The target was an acyl-CoA thioesterase from Bacillota.

Target sequence: MDTIDTTVSVRYAETDQMGVVYYANYLVFFEVGRNVYFNSIGSSYVDMEREGVYFPVIESHCVYRHPARYGDNIVIKTAVAGMKPTRVKIVYEILRSKDNLLLAQGYTEHAFMSKEGRPLNISKTHPHVWEKLKKVVS

Starting minibinder sequence: MRPLSLAEAFRRFSDEARRAYEARFGRPPEEFGIRQFSEDEVEFFLAAPGNPEPFRRRIPVVR

The two are predicted to dock like this:
Amino acid sequence: MDTIDTTVSVRYAETDQMGVVYYANYLVFFEVGRNVYFNSIGSSYVDMEREGVYFPVIESHCVYRHPARYGDNIVIKTAVAGMKPTRVKIVYEILRSKDNLLLAQGYTEHAFMSKEGRPLNISKTHPHVWEKLKKVVS
Amino acid sequence: MRPLSLAEAFRRFSDEARRAYEARFGRPPEEFGIRQFSEDEVEFFLAAPGNPEPFRRRIPVVR
């Protein structure tokens, strides 16, 4: 499973008054990671949406090991854990950059959908998109 | 009115879910999940290490 990594700084607005990142903002970190992932493999959200394929999040899950704090740099490690013609599962690890401490880990699950929100089996509805994704996602 | 994203729902309702977990188990959860359960509800999954059974709470979303 190949990972794509990116580094971000924790912003003050992402933290409570003790400087600890709100749990919900880890889902935003996941979003950053998966955007970088799909851009780097040449199948960006923009490109797929241009073809009529959307894949919104239908489930998110996060385990919080240690708090991220304002002033930390964090590494977001992202990989596709599974892909079917109807669904994609993406996994994440969030590490503190200075010492590689595992801060959080989790996953999102996505369904392929039309612009109107209808579920798609893209191997049938968009076979060229499906074949391209299969080639670049191991 | 538009449906809430899961992140928006998490921000708005996570305190209610956490309080319900704390009332039941006497400590805060260390693991959170959220999913779209239906058009009108989201479901939180809440647990701590060593708890084999996830606690679930469904919360209506305002449209």

All structures and effects on binding described here were computed predictions, not measurements.

With F10R/P29I/R35Q/F45V, the binder's predicted affinity for the target fell. In the starting design, F10 on the binder's first helix had rested against the target's Y23, A24 and L27, and R35 against target E59, while P29 and F45 made only glancing contact. The mutant could not be placed reliably. A charged arginine probably suited that hydrophobic patch poorly, though any of the four replacements could have contributed.

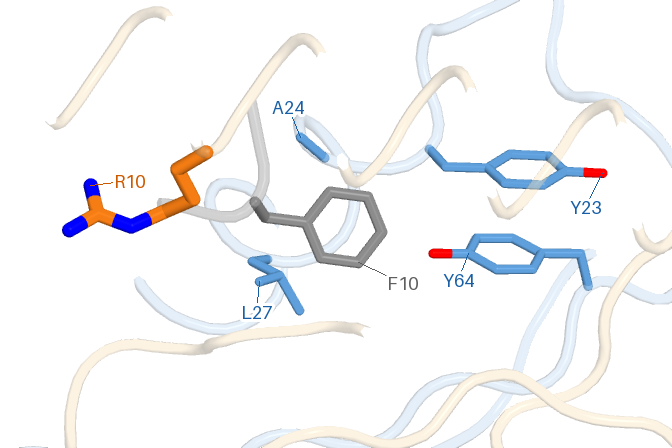
F10R overlaid on the earlier pose, with the old side chain in gray, the new one in orange, and target Y23, A24, L27 and Y64 in blue. Each close-up shows one of several predicted models, with close polar atoms joined by dashes; the text counts only contacts that most of the models share.

Due to F10L/P29V/G33D/R35P, the modelled interaction was undermined, and no clear binding mode emerged. Leucine kept binder position 10 hydrophobic but gave up the ring. G33 and R35 sat in the binder's first strand, which paired with a target strand through backbone hydrogen bonds. Proline tends to distort such strands, making R35P one suspect among several.

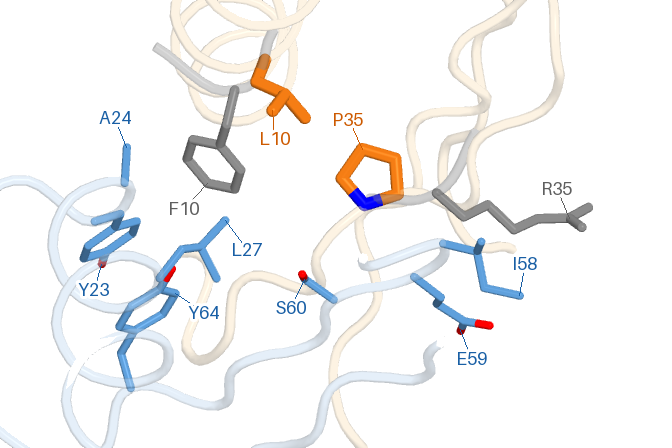
F10L and R35P overlaid on the earlier pose, near target Y23, A24, L27 and I58 to S60.

Judged against the current lead, still the starting design, A7F diminished predicted binding. The small alanine on the binder's helix had only grazed target L27, and with phenylalanine the binder's placement became uncertain. A large, rigid ring may have been the wrong shape for the available space.

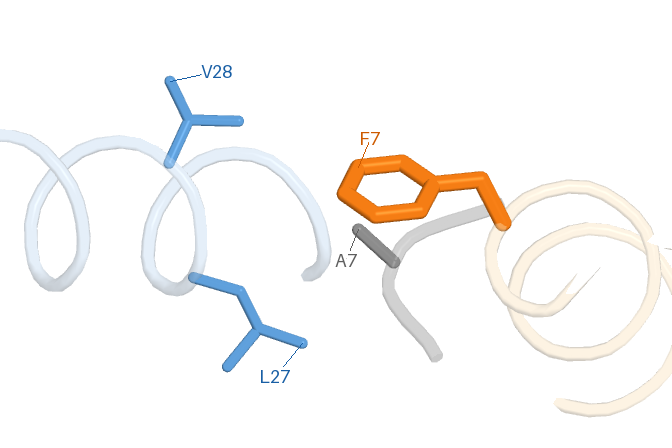
A7F superimposed on the earlier pose, beside target L27 and V28.

Next came F32L, and the prediction was reduced binding. Binder F32 had done two jobs, pressing its ring against target Y23 and hydrogen bonding through its backbone to target C62. The leucine mutant gave no dependable complex, suggesting that hydrophobicity alone was not enough here and that shape mattered too.

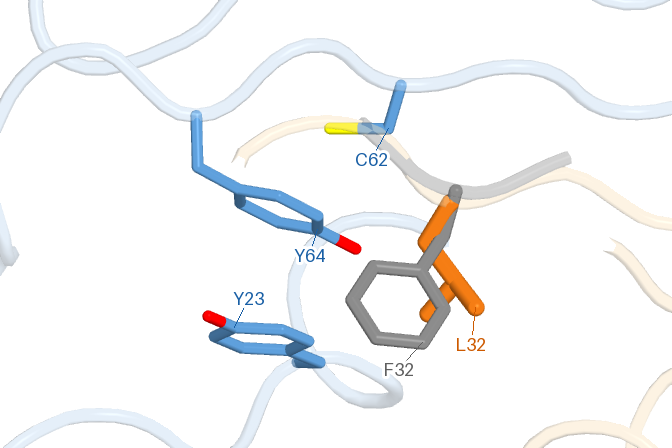
F32L with target Y23, C62 and Y64.

For binding to the target, F10R/E30Y/F32V/F45L was predicted to be detrimental. It removed both binder rings that had met target Y23, along with E30, whose backbone had paired with target Y64, and the peripheral F45. The new contacts were unresolved, so poorer packing around Y23 was only a plausible explanation.

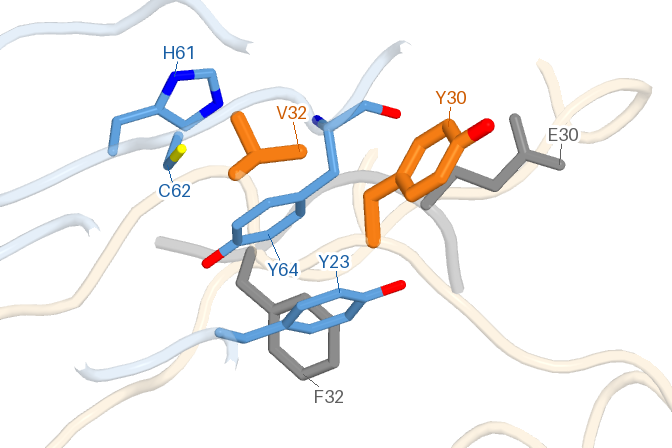
F32V and E30Y overlaid on the earlier pose, with target Y23, H61, C62 and Y64.

With E31D, the computed affinity dropped. Binder E31 had hydrogen bonded to target H61 and lain against both H61 and V63, whereas the mutant found no convincing position. Aspartate carries the same charge on a side chain one carbon shorter, so the glutamate's reach was probably what counted.

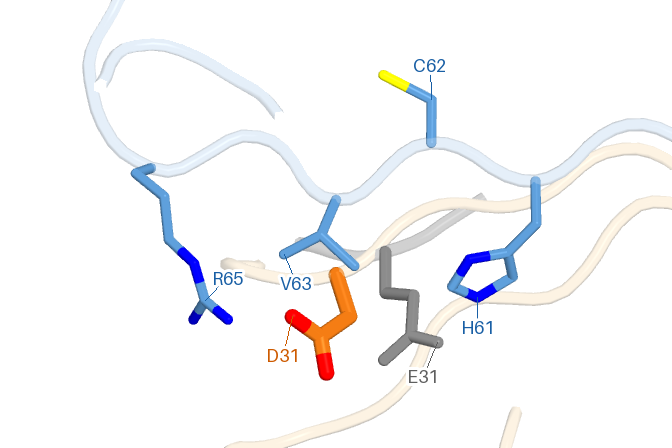
E31D with target H61, C62, V63 and R65.

Due to L6A/F10Y/Q36N/F45Y, the predicted interaction weakened, leaving the binder's position in doubt. Binder L6 had covered target V57, I58 and E59, a stretch alanine could hardly span, and F10Y added a hydroxyl at a largely nonpolar contact. Either seemed a likelier cause than replacing Q36, which bonded to target I58 through its backbone, or F45, but their effects were not separated.

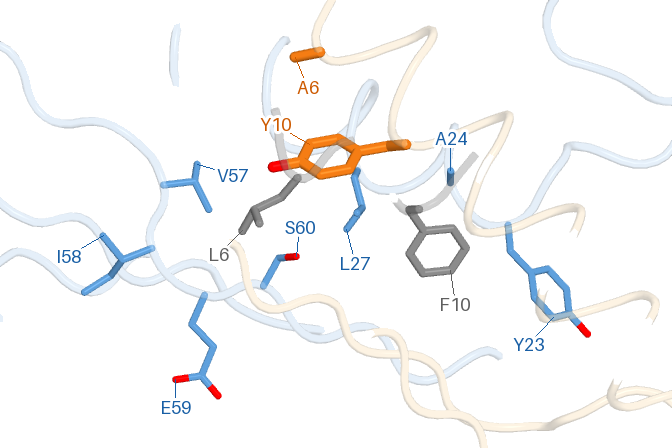
F10Y and L6A with target Y23, A24, L27 and V57 to S60.

Compared with the current lead, R11E/E16R/E30R/Q36P gave poorer predicted binding and no trustworthy pose. Three replacements reversed charges, at binder positions that had brushed target A24 (R11), made no lasting contact (E16) or paired with target Y64 (E30). The fourth put proline, which lacks a backbone amide hydrogen, opposite target I58 and may have disrupted the strand pairing.

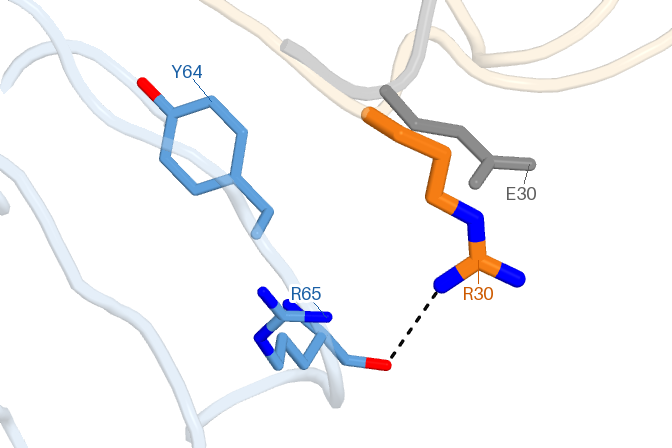
E30R with target Y64 and R65.

For F45R, the predicted call was enhanced binding, and this mutant became the current lead. On the binder's second strand, F45 had just skimmed target E59, and the arginine just skimmed target Y107. Such light contacts did not explain the gain, although a positive side chain plausibly suited the surroundings of the acidic E59 better than a nonpolar ring did.

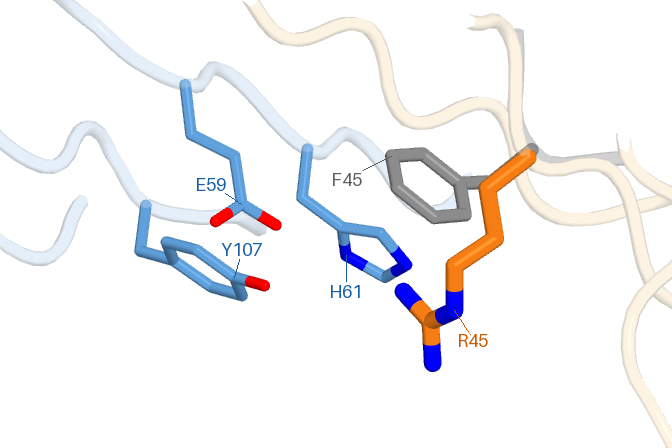
F45R with target E59, H61 and Y107.

For modelled binding, F10E/E30I/E31P/Q36R was severely detrimental, and the complex was left undefined. F10E put a negative charge where the binder had met target Y23, A24 and L27. E31P removed the side chain that bonded to target H61 and set a proline in the paired strand. Both were plausible causes, while binder positions 30 and 36 had engaged the target through their backbones.

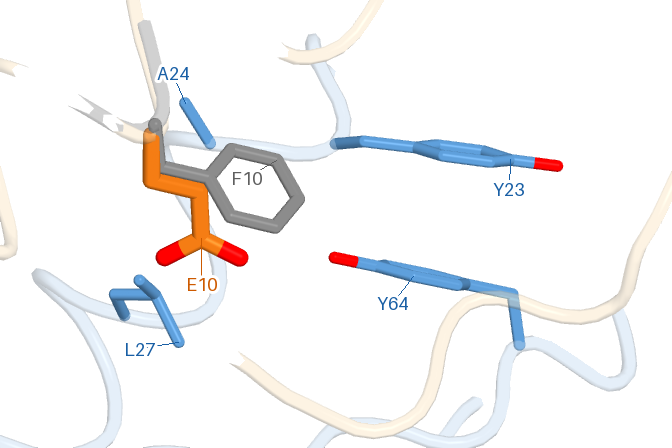
F10E overlaid on the earlier pose, with target Y23, A24, L27 and Y64.

With F32I, the predicted affinity rose, and the replacement joined F45R in the current lead. Like the phenylalanine before it, isoleucine lay against target Y23 and Y64 and kept the backbone bond to C62. Elsewhere, binder R18 came to rest on target Y23, and binder R45 gained a hydrogen bond to target Y107. Isoleucine branches close to the backbone and favors strands, which may explain why it fared better than leucine, though leucine was tried before F45R was present.

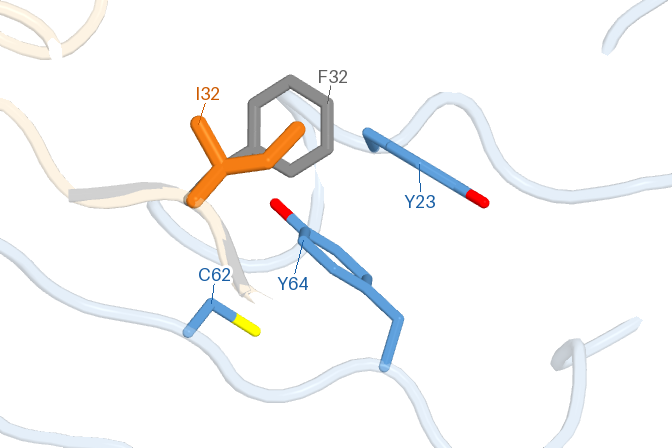
F32I with target Y23, C62 and Y64.

Due to G33P, the computed interaction was badly undermined. Binder G33 had made little contact with target S60 and H61, but it sat between two residues whose backbones bonded to the target. The mutant had no settled pose, perhaps because proline's ring kinked the strand or crowded a tight space.

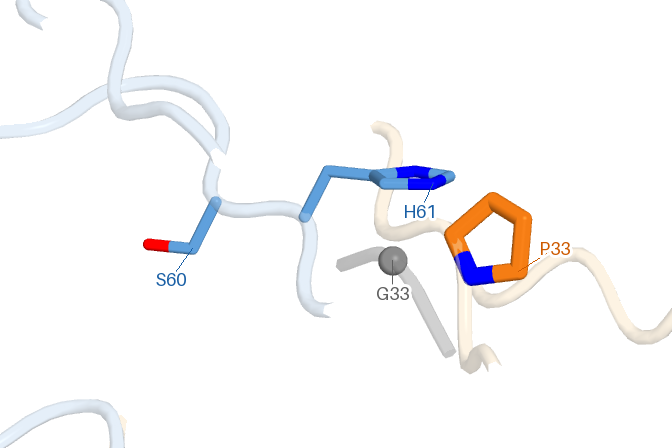
G33P superimposed on the earlier pose, beside target S60 and H61.

Judged against the current lead, A7L/E30R/Q36R/N51D improved predicted binding, and all four replacements were carried forward. Where alanine had scarcely reached target L27, leucine nestled against A24, L27 and V28, apparently fitting where the more rigid phenylalanine had not. Binder R30 and R36 kept the backbone bonds to target Y64 and I58, and loop position 51 stayed out of steady contact. A7L made the most visible difference, but it was not tested alone.

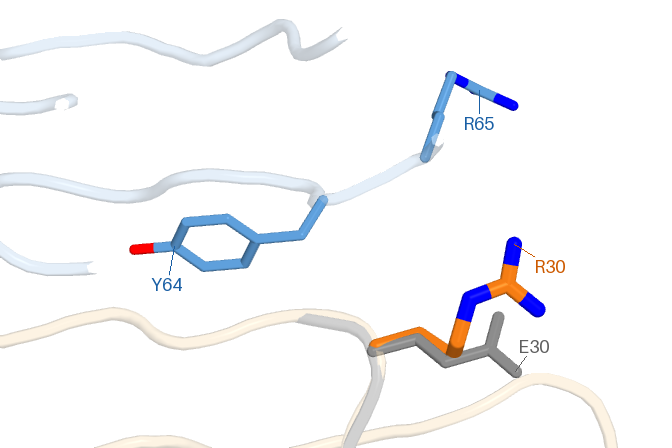
E30R with target Y64 and R65.

E16R was tried on its own, and the prediction was essentially unchanged binding, so it was not kept. Neither side chain at this position on the binder's helix made lasting contact with the target, which probably explained the indifference to charge. Binder R45 picked up a hydrogen bond to target H61 without a clear benefit.

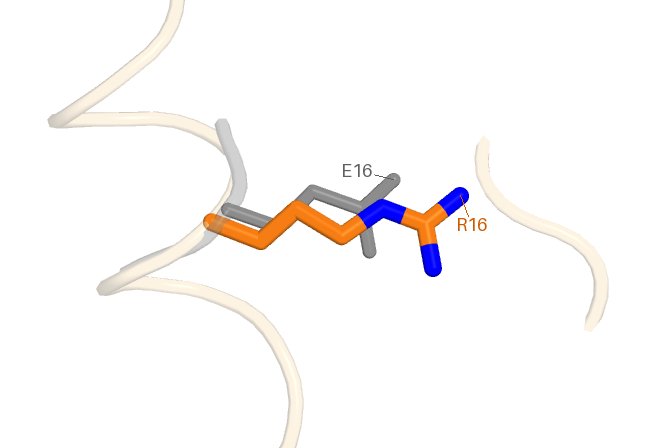
E16R, with no target residue near enough to be drawn.

For predicted binding, G33Y/I34F/R35N/R45W was highly detrimental. In the current lead, binder R45 formed a salt bridge with target E59 and a hydrogen bond with Y107, and tryptophan could not supply that charge. The other replacements rewrote three consecutive binder residues opposite target E59 to H61, two with bulky rings. Without a reliable pose, lost charge pairing and crowding both remained possible.

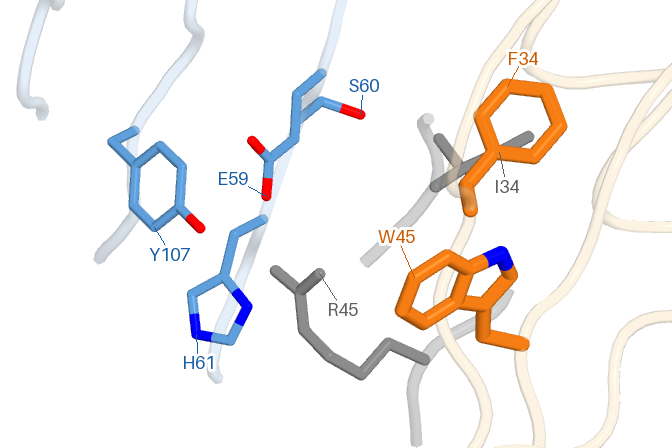
I34F and R45W with target E59, S60, H61 and Y107.

With L7V/R30E/R35Q/R45W, the expected affinity fell sharply, and the binder could not be positioned with any certainty. Valine shortened the side chain that had reached target A24, L27 and V28, while R30E restored the starting residue. The mutant also lost both arginines that had met target E59, which may have left that acidic site without a suitable partner.

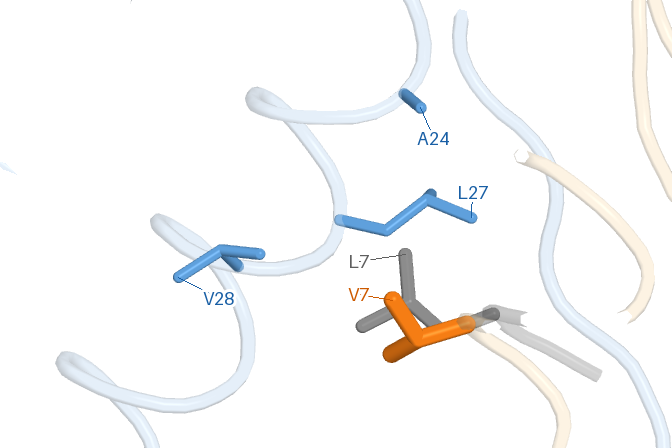
L7V overlaid on the earlier pose, with target A24, L27 and V28.

Due to G33A, the modelled interaction was greatly weakened. A single added methyl group opposite target S60 and H61 was enough to leave the binding mode unclear. Together with G33P, this suggested that binder position 33 needed glycine's small size or backbone freedom, possibly for the binder's own fold. Its sparse target contacts gave no explanation.

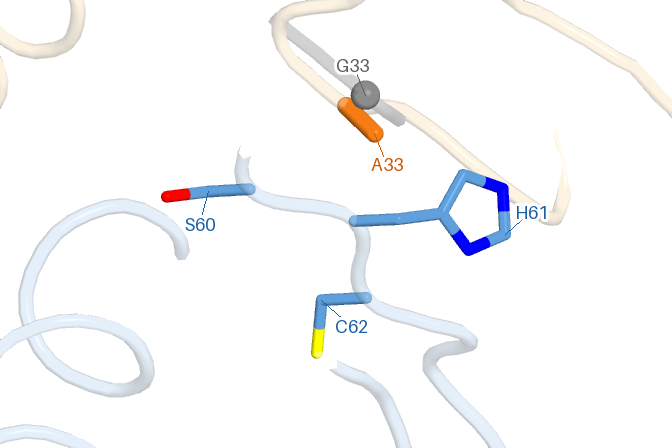
G33A superimposed on the earlier pose, beside target S60, H61 and C62.

Set against the current lead, F10Q/I32M/R35Q/R45N gave much poorer predicted binding, with no credible complex. Glutamine made binder position 10 polar, and methionine put a flexible chain where isoleucine had met target Y23 and Y64. Neutral amides replaced both arginines near target E59. Hydrophobic packing and charge pairing may both have suffered.

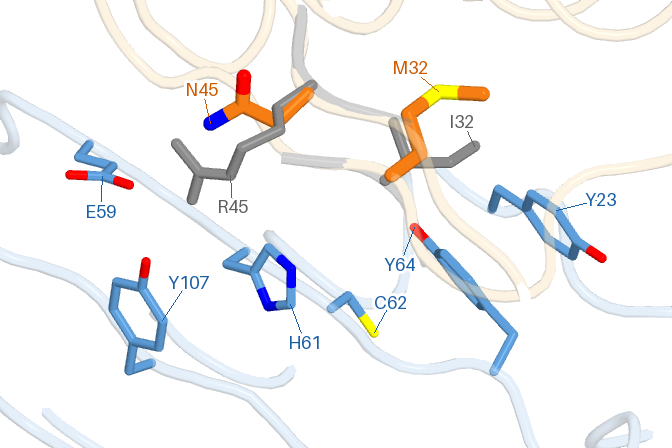
I32M and R45N overlaid on the earlier pose, with target Y23, E59, H61, C62, Y64 and Y107.

For L6I/E39P/R57L/P60R, the prediction was enhanced binding, and the mutant became the current lead. Binder I6 stayed against target V57 and I58 but gave up leucine's contact with E59. Binder positions 39, in a loop, and 57 and 60, in the third strand, had no persistent target contact before or after. Binder L7 also lost its contact with target A24, and binder R11 a hydrogen bond to target N25, so the contacts did not account for the improvement.

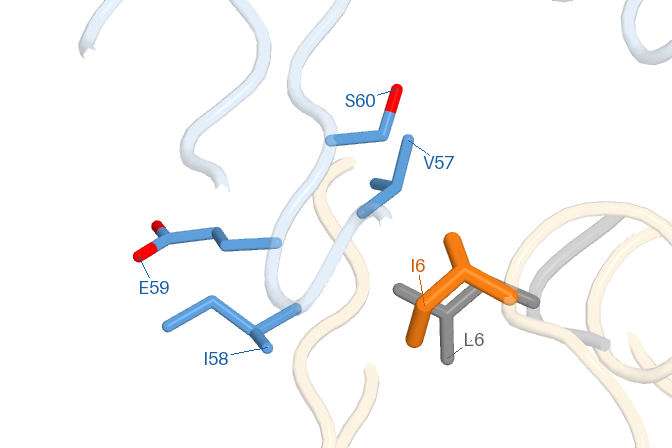
L6I with target V57, I58, E59 and S60.

That mutant was the best design overall, with a confidently modelled interface and far better predicted binding than the start. It carried L6I/A7L/E30R/F32I/Q36R/E39P/F45R/N51D/R57L/P60R.

Final sequence: MRPLSILEAFRRFSDEARRAYEARFGRPPREIGIRRFSPDEVEFRLAAPGDPEPFRLRIRVVR

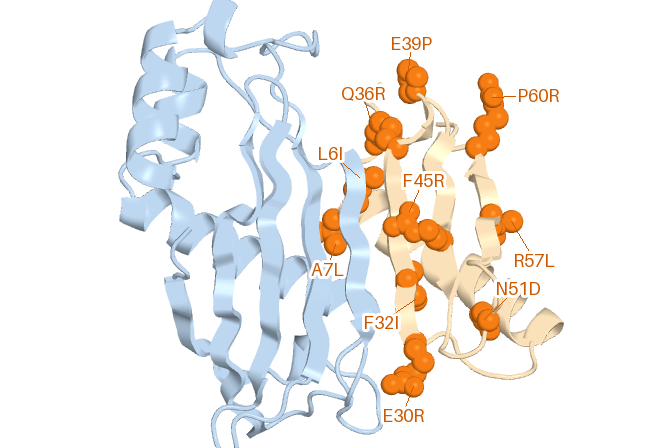
The whole final complex, with the target in pale blue, the binder in pale orange and the side chains that differ from the start as orange spheres.

The predictions favored a binder that laid a strand alongside the target's own, with the backbones of binder positions 30, 32, 34 and 36 bonding to target Y64, C62, S60 and I58. Within that strand, single replacements supported glutamate at 31 to reach target H61 and V63, isoleucine at 32 against target Y23 and Y64, and glycine at 33. Arginine was preferred at binder position 45, where it ended up in a salt bridge with target E59 and hydrogen bonds with H61 and Y107. Binder R35 lay against E59 as well.

On the binder's helix, the favored designs offered a hydrophobic face: isoleucine or leucine at 6 for target V57 and I58, leucine at 7 for target L27 and V28, and phenylalanine at 10 for target Y23, A24 and L27. These preferences rested mostly on combined replacements and were less certain.

The clearest things to avoid, by prediction, were phenylalanine at binder position 7, the shorter acid at 31, leucine at 32, and alanine or proline at 33. Every mutant that replaced the binder's F10, R35 or R45, or put proline in the paired strand, was also predicted to bind worse.